Biochemist: Which surface of the target does this binder cover?

Structural biologist: A face made of two helices and the strand at the start of the chain, with hydrophobic side chains bordered by charged ones. The target is a RelE/ParE family toxin of a type II toxin-antitoxin system from Eubacteriales. All structures and binding effects here are computed, not measured.

Biochemist: The target sequence is: MRIKFKKTAVEDMRATERYIREQLNNPSAAAKLTRRVYDAIMLLEDNPFMGTELCSRYAVDTDIRFLVVAKQIVFYRVVGNEYVEVTRVLDGRQDYMALLF

The starting 93-residue minibinder is: SEEEEIKEIRKIAEEVAKEFLEKKGVEIEVERIFPNVEDDDADENIQVILIILWYRPKEGGPFEIALIIVYIKKMEELAEELRKELEEYLASN

This is the structural model for those sequences.
């Protein structure tokens, strides 16, 4: 199944990479995290339903699924059994429910 | 087709990668291209392209991943916009 990105997901990933590289002054950690997140997203090509359904954890009517990767959460949808749309990539410690809806 | 578009984008990105190797000694390998990033707020005439690169500084070491996003109105703009994004990305390291 093809992977498509929303711009917001790409911006999330770049913002996290930049924060770790520049604000935490740790370019090695920034690169490693970015790689782990990207590799995990690419697994969705062959395993589109491997993520946990958000509605199984919260009382919300949604088709959003998520993967936890190194304290980041990748949010995505399976659209029409045609493609996976990656919508957000957020830190697990932030109020991500407020950002999703 | 999207496959033909990806081939065209890859060819351009690889030409730019050769320039960076020759001029700056930075090794760049194109990993993957997503030619149509969805932007709900974008002007309909703007294409948003995500290019996944592996790069290695002149001094060597492991390859590191870079996520490069480029906004263009037409394919002829891609090489110059990619050069700008790469220069900014590498300069911030």
């Amino acid at each position: 199944m093809r992977i498509k990105f929303k711009k917001t997901a790409v911006e999330d990933m770049r913002a996290t990479e930049r924060y770790i590289r520049e604000q935490l002054n740790n370019p090695s950690a920034a690169a490693k995290l970015t790689r782990r997140v990207y590799d995990a997203i690419m697994l969705l090509e062959d395993n589109p339903f491997m993520g946990t359904e958000l509605c199984s954890r919260y009382a919300v009517d949604t088709d959003i699924r998520f993967l936890v990767v190194a304290k980041q959460i990748v949010f995505y949808r399976v659209v029409g059994n045609e493609y996976v749309e990656v919508t957000r990539v957020l830190d697990g410690r932030q109020d991500y429910m407020a950002l999703l809806f | 087709s999207e496959e033909e578009e990806i081939k065209e984008i890859r060819k351009i990105a690889e030409e730019v990668a050769k320039e960076f190797l020759e001029k700056k000694g930075v090794e760049i390998e194109v990993e993957r291209i997503f030619p149509n990033v969805e932007d709900d707020d974008a002007d309909e005439n703007i294409q948003v392209i995500l290019i996944i690169l592996w790069y290695r500084p002149k001094e060597g070491g492991p390859f590191e991943i870079a996520l490069i996003i480029v906004y263009i109105k037409k394919m002829e703009e891609l090489a110059e916009e990619l050069r700008k994004e790469l220069e900014e990305y590498l300069a911030s390291n």

What does R32F do in the binder's first strand?

Structural biologist: It brings a large predicted loss. R32 forms a salt bridge with target E45, which phenylalanine cannot make. That may be the cause, but the variant cannot be placed reliably on the target, so its contacts are unknown.

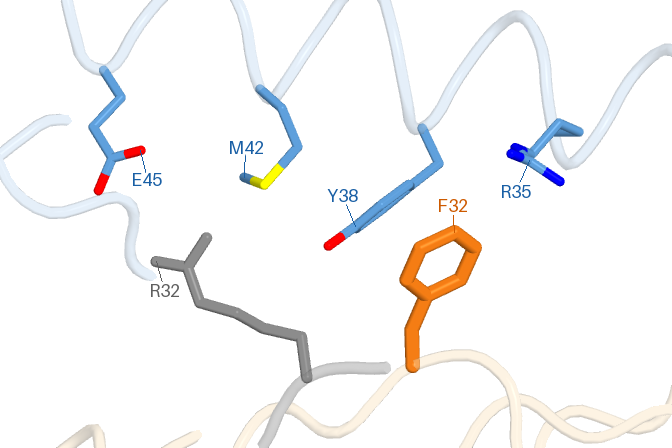
R32F near target R35, Y38, M42 and E45, with the old side chain gray, the new one orange and target residues blue. Dashes in these pictures mark polar contacts in a single prediction; only those that persist from model to model count as bonds in the text.

Biochemist: And I69Q, in the third strand?

Structural biologist: Predicted binding is weaker. Isoleucine rests against target V10 and R14, while glutamine reaches only V10. A polar amide is probably a poor partner for that valine.

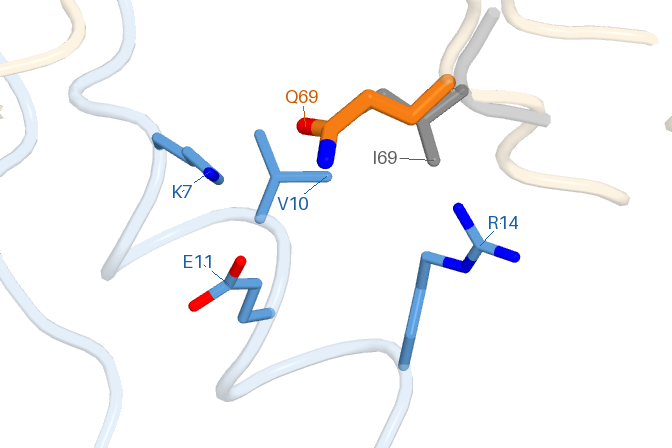
I69Q with target K7, V10, E11 and R14.

Biochemist: What about L50W, in the second strand?

Structural biologist: It is predicted to be very harmful. L50 sits against target F5 and V10. The tryptophan variant yields no trustworthy complex, so I can only infer that the ring is too big for this hydrophobic spot.

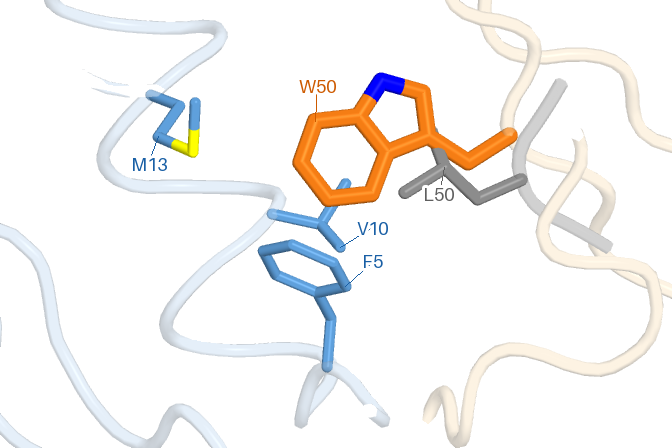
L50W with target F5, V10 and M13.

Biochemist: How does I69L fare?

Structural biologist: Predicted affinity is higher, and this variant becomes the running best. Leucine keeps target V10 and gives up R14, while binder L67 trades target T34 for R14. Staying hydrophobic may explain why it beats glutamine, but the contacts don't show why it beats isoleucine.

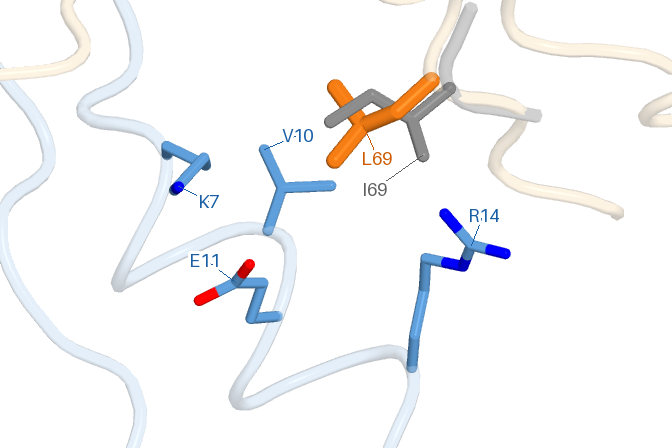
I69L with target K7, V10, E11 and R14.

Biochemist: With L69 in place, what does E2H do in the first helix?

Structural biologist: Predicted binding is about the same, so the mutation isn't kept. Histidine still touches target R2 but loses the salt bridge, suggesting that this charge pair adds little.

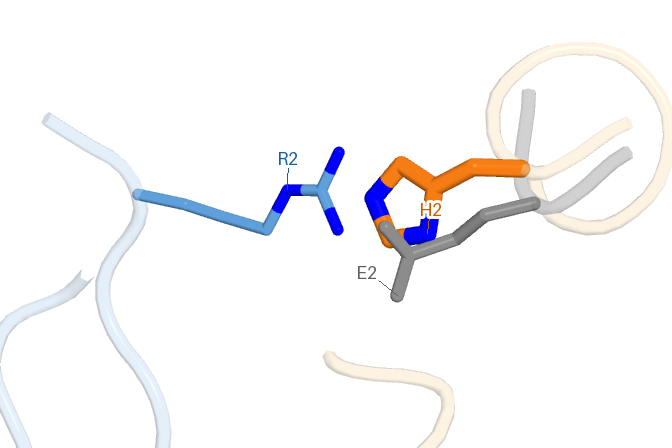
E2H beside target R2.

Biochemist: And W54N, in the second strand?

Structural biologist: That is a predicted gain, and it joins I69L in the running best. Tryptophan lies against target R35, whereas asparagine hydrogen-bonds to it. Binder E31 also leaves target Y38 and forms a salt bridge with R35, despite coming near the like charge of target D39. The arginine may prefer polar neighbours to a bulky ring.

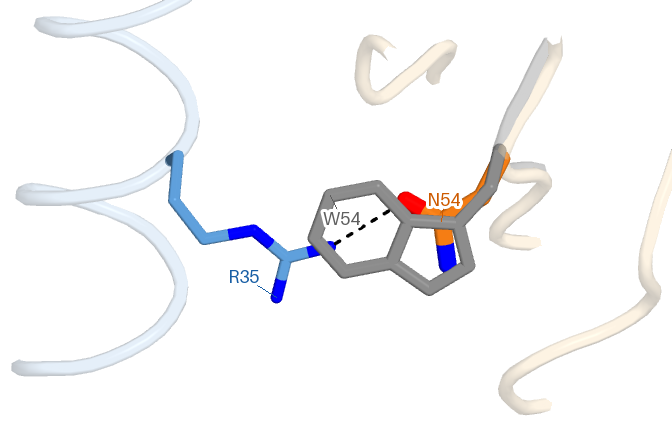
W54N beside target R35.

Biochemist: What happens with D39E, in the binder loop after the first strand?

Structural biologist: It is predicted to be harmless, with no benefit to carry forward. Either acid touches target K7 and forms a salt bridge with it, so length seems unimportant. Binder E38 gains a salt bridge to target K4, to no evident effect.

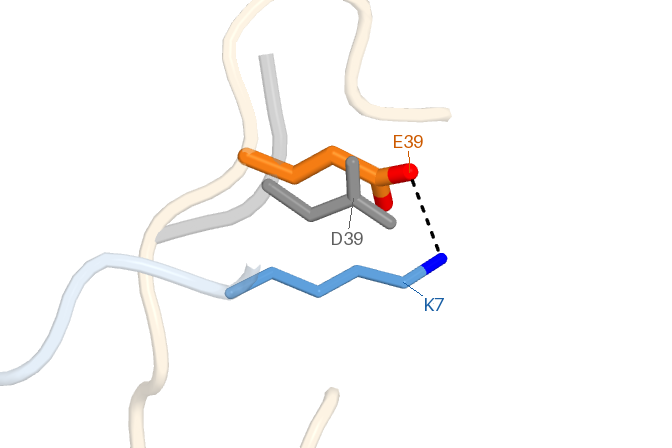
D39E beside target K7.

Biochemist: What about N54Q?

Structural biologist: Predicted affinity hardly moves, and N54 stays. Glutamine only grazes target R35, without the hydrogen bond. The earlier gain may therefore owe more to removing tryptophan than to making that bond.

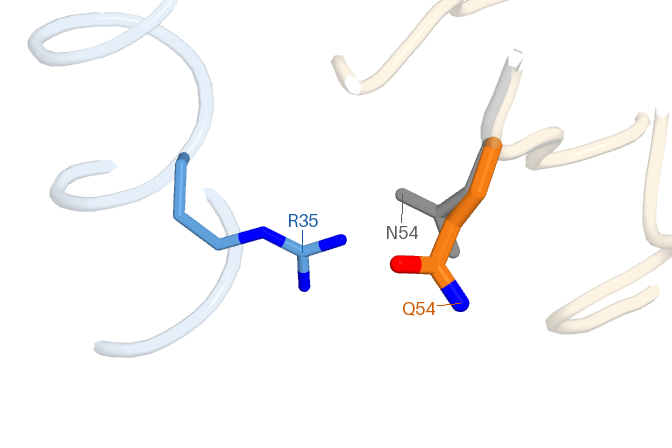
N54Q beside target R35.

Biochemist: And I65A, in the third strand?

Structural biologist: It is predicted to diminish binding. I65 spans T34, R35 and Y38 on a target helix, while alanine merely brushes R35. A methyl group is probably too small to cover that patch.

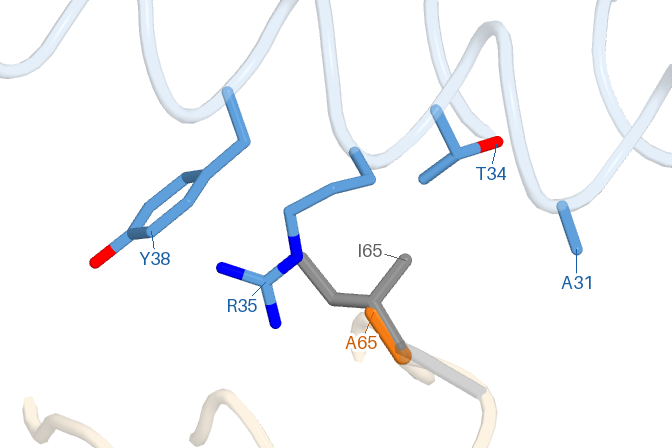
I65A with target A31, T34, R35 and Y38.

Biochemist: How does F34L do, in the first strand?

Structural biologist: There is no clear predicted change, so F34 remains. The ring contacts target I3, F5, Y38 and M42, and leucine retains only F5. The contacts don't explain why losing so much costs so little.

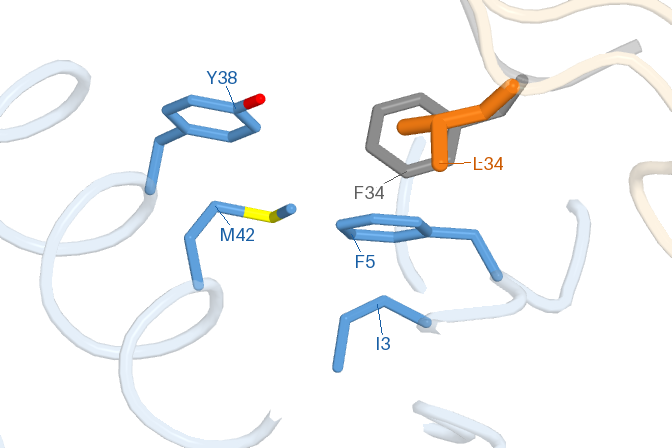
F34L with target I3, F5, Y38 and M42.

Biochemist: And A91K, in the binder's second helix?

Structural biologist: It is predicted to be neutral and isn't kept. Neither residue makes a lasting contact with the target, so the added charge presumably has nothing there to act on.

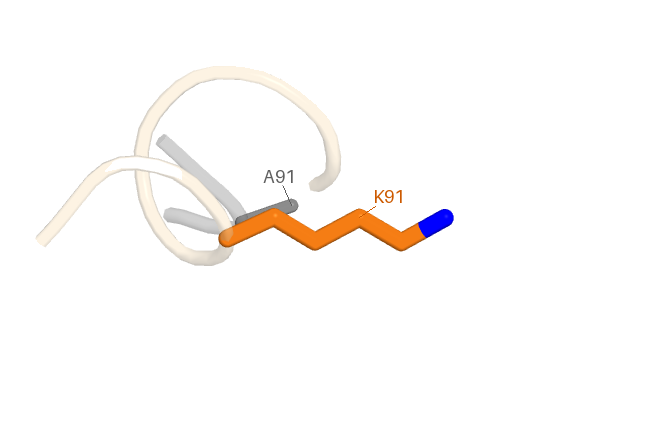
A91K, with no target residue close enough to be drawn.

Biochemist: What if L69I now restores the starting residue?

Structural biologist: Predicted binding is roughly level, and the running best keeps L69. Isoleucine touches target E11 and R14 as well as V10, and binder V37 gains contacts. Meanwhile binder L67 loses target R14, and binder Y71 and S92 each lose a hydrogen bond. These shifts may cancel out. Leucine's earlier advantage doesn't show with N54 present, so it shouldn't be taken as a rule.

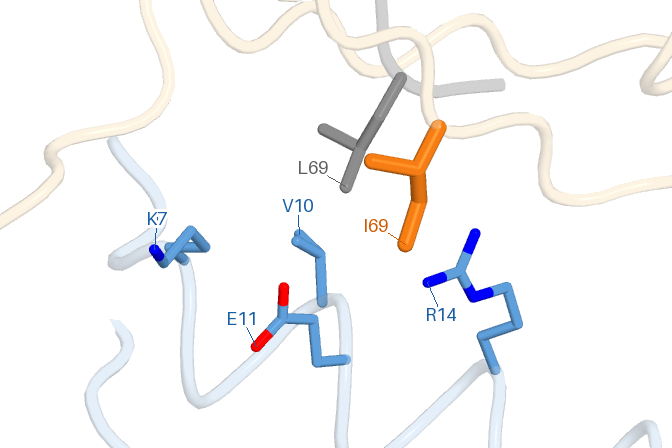
L69I with target K7, V10, E11 and R14.

Biochemist: What does E38A do in the binder loop?

Structural biologist: It leaves predicted affinity about where it was and isn't adopted. Alanine keeps the backbone hydrogen bonds to target F5 and K7 and still touches K6. Removing the negative charge near target E85 brings no apparent benefit.

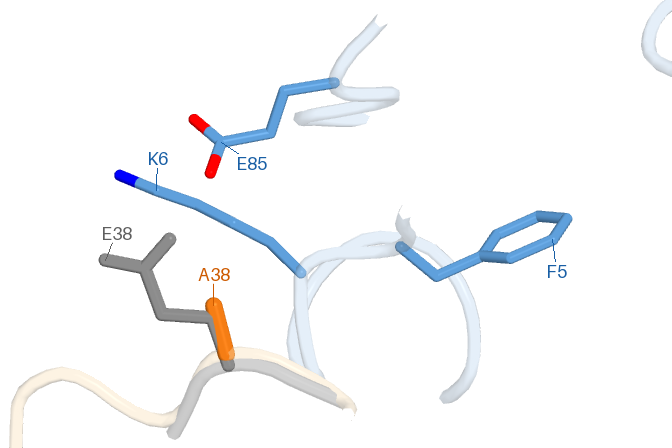
E38A with target F5, K6 and E85.

Biochemist: How about I65F?

Structural biologist: Predicted affinity is lower. Phenylalanine meets target T34, R35 and Y38, just as isoleucine does. Elsewhere, binder L69 gains target R14, but binder Y71 loses its hydrogen bond to target K7, and binder N93 no longer rests against target R21. The larger ring may shift how the binder sits.

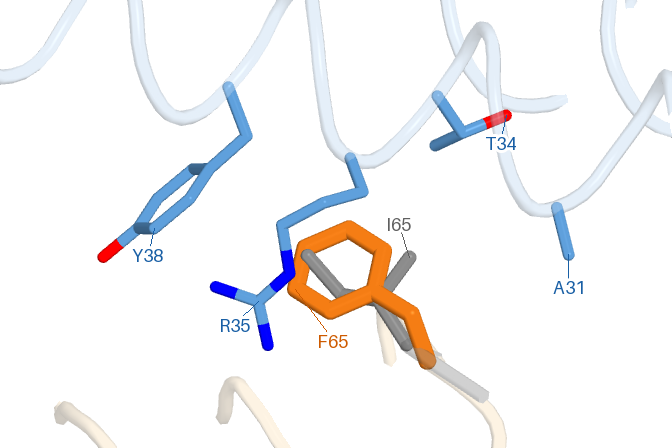
I65F with target A31, T34, R35 and Y38.

Biochemist: And I65G?

Structural biologist: This mutation is predicted to be harmful. Glycine loses target T34 and Y38 and scarcely reaches R35, and binder E64 comes away from target A31. As with alanine, the patch is probably left uncovered, and glycine may also loosen the strand.

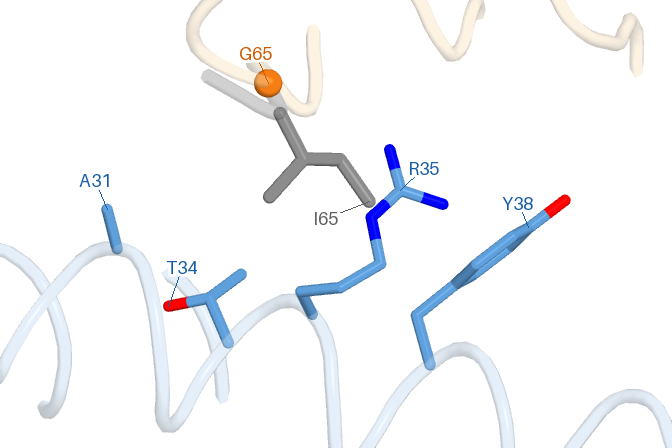
I65G with target A31, T34, R35 and Y38.

Biochemist: What does I52F do, in the second strand?

Structural biologist: The result is a predicted loss. Both side chains touch target Y38, but its other partners change: binder E31 and R32 gain contact with it and F34 loses it. Binder N93 also parts from target R21. The extra bulk may disturb the fit around the tyrosine.

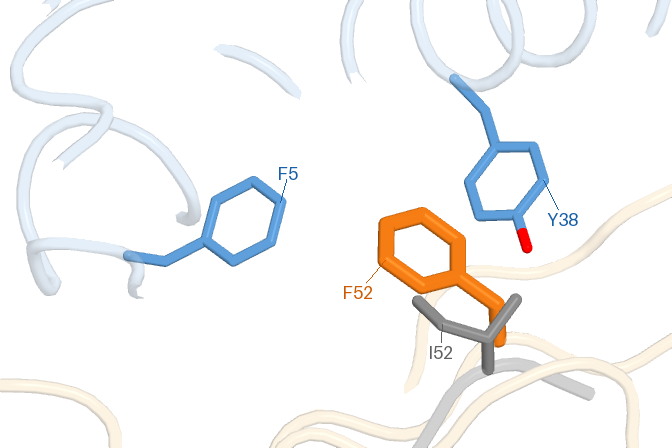
I52F with target F5 and Y38.

Biochemist: And E38V?

Structural biologist: Predicted binding is essentially unchanged, so E38 stays. Valine preserves the backbone hydrogen bonds to target F5 and K7 and the contact with K6. Together with the alanine variant, this suggests that the position works mainly through its backbone.

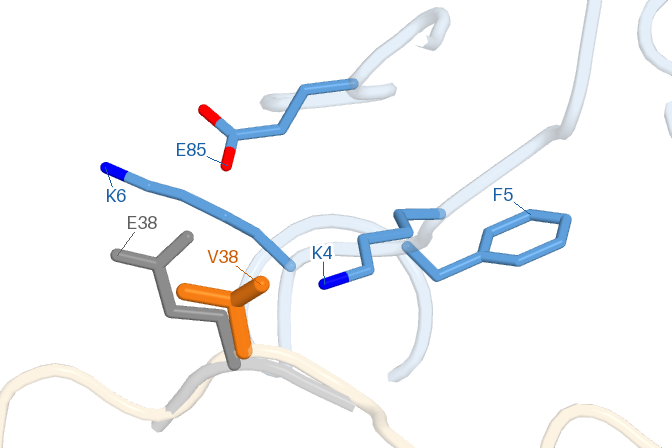
E38V with target K4, F5, K6 and E85.

Biochemist: Which design is best overall?

Structural biologist: The one carrying I69L and W54N. Its predicted binding is far stronger than the starting design's, and its interface is modelled with confidence.

Its sequence is: SEEEEIKEIRKIAEEVAKEFLEKKGVEIEVERIFPNVEDDDADENIQVILIILNYRPKEGGPFEIALILVYIKKMEELAEELRKELEEYLASN

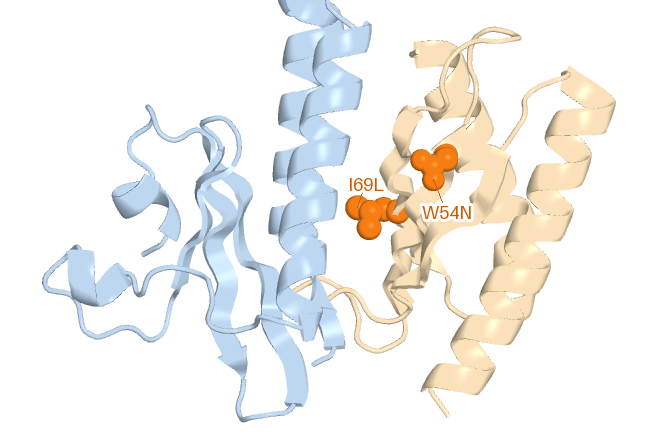
The final complex, with the target pale blue, the binder pale orange and the side chains from W54N and I69L as orange spheres.

Biochemist: So what does this target want from a binder?

Structural biologist: The predictions favor a sheet of medium-sized aliphatic side chains: L50 against target F5 and V10, I52 against target Y38, I65 across target T34, R35 and Y38, and leucine or isoleucine at 69 against target V10. At the charged border, they favor R32 opposite target E45 and a polar amide at 54 near target R35. The binder loop pairs with the backbone of target F5 and K7 through position 38, where glutamate, alanine and valine serve about equally. Binder positions 2, 34, 39 and 91 each tolerate the one substitution tried.

The predictions argue against aromatic bulk at binder positions 50, 52, 54 and 65, against shrinking 65 to alanine or glycine, against glutamine at 69, and against replacing R32 with phenylalanine.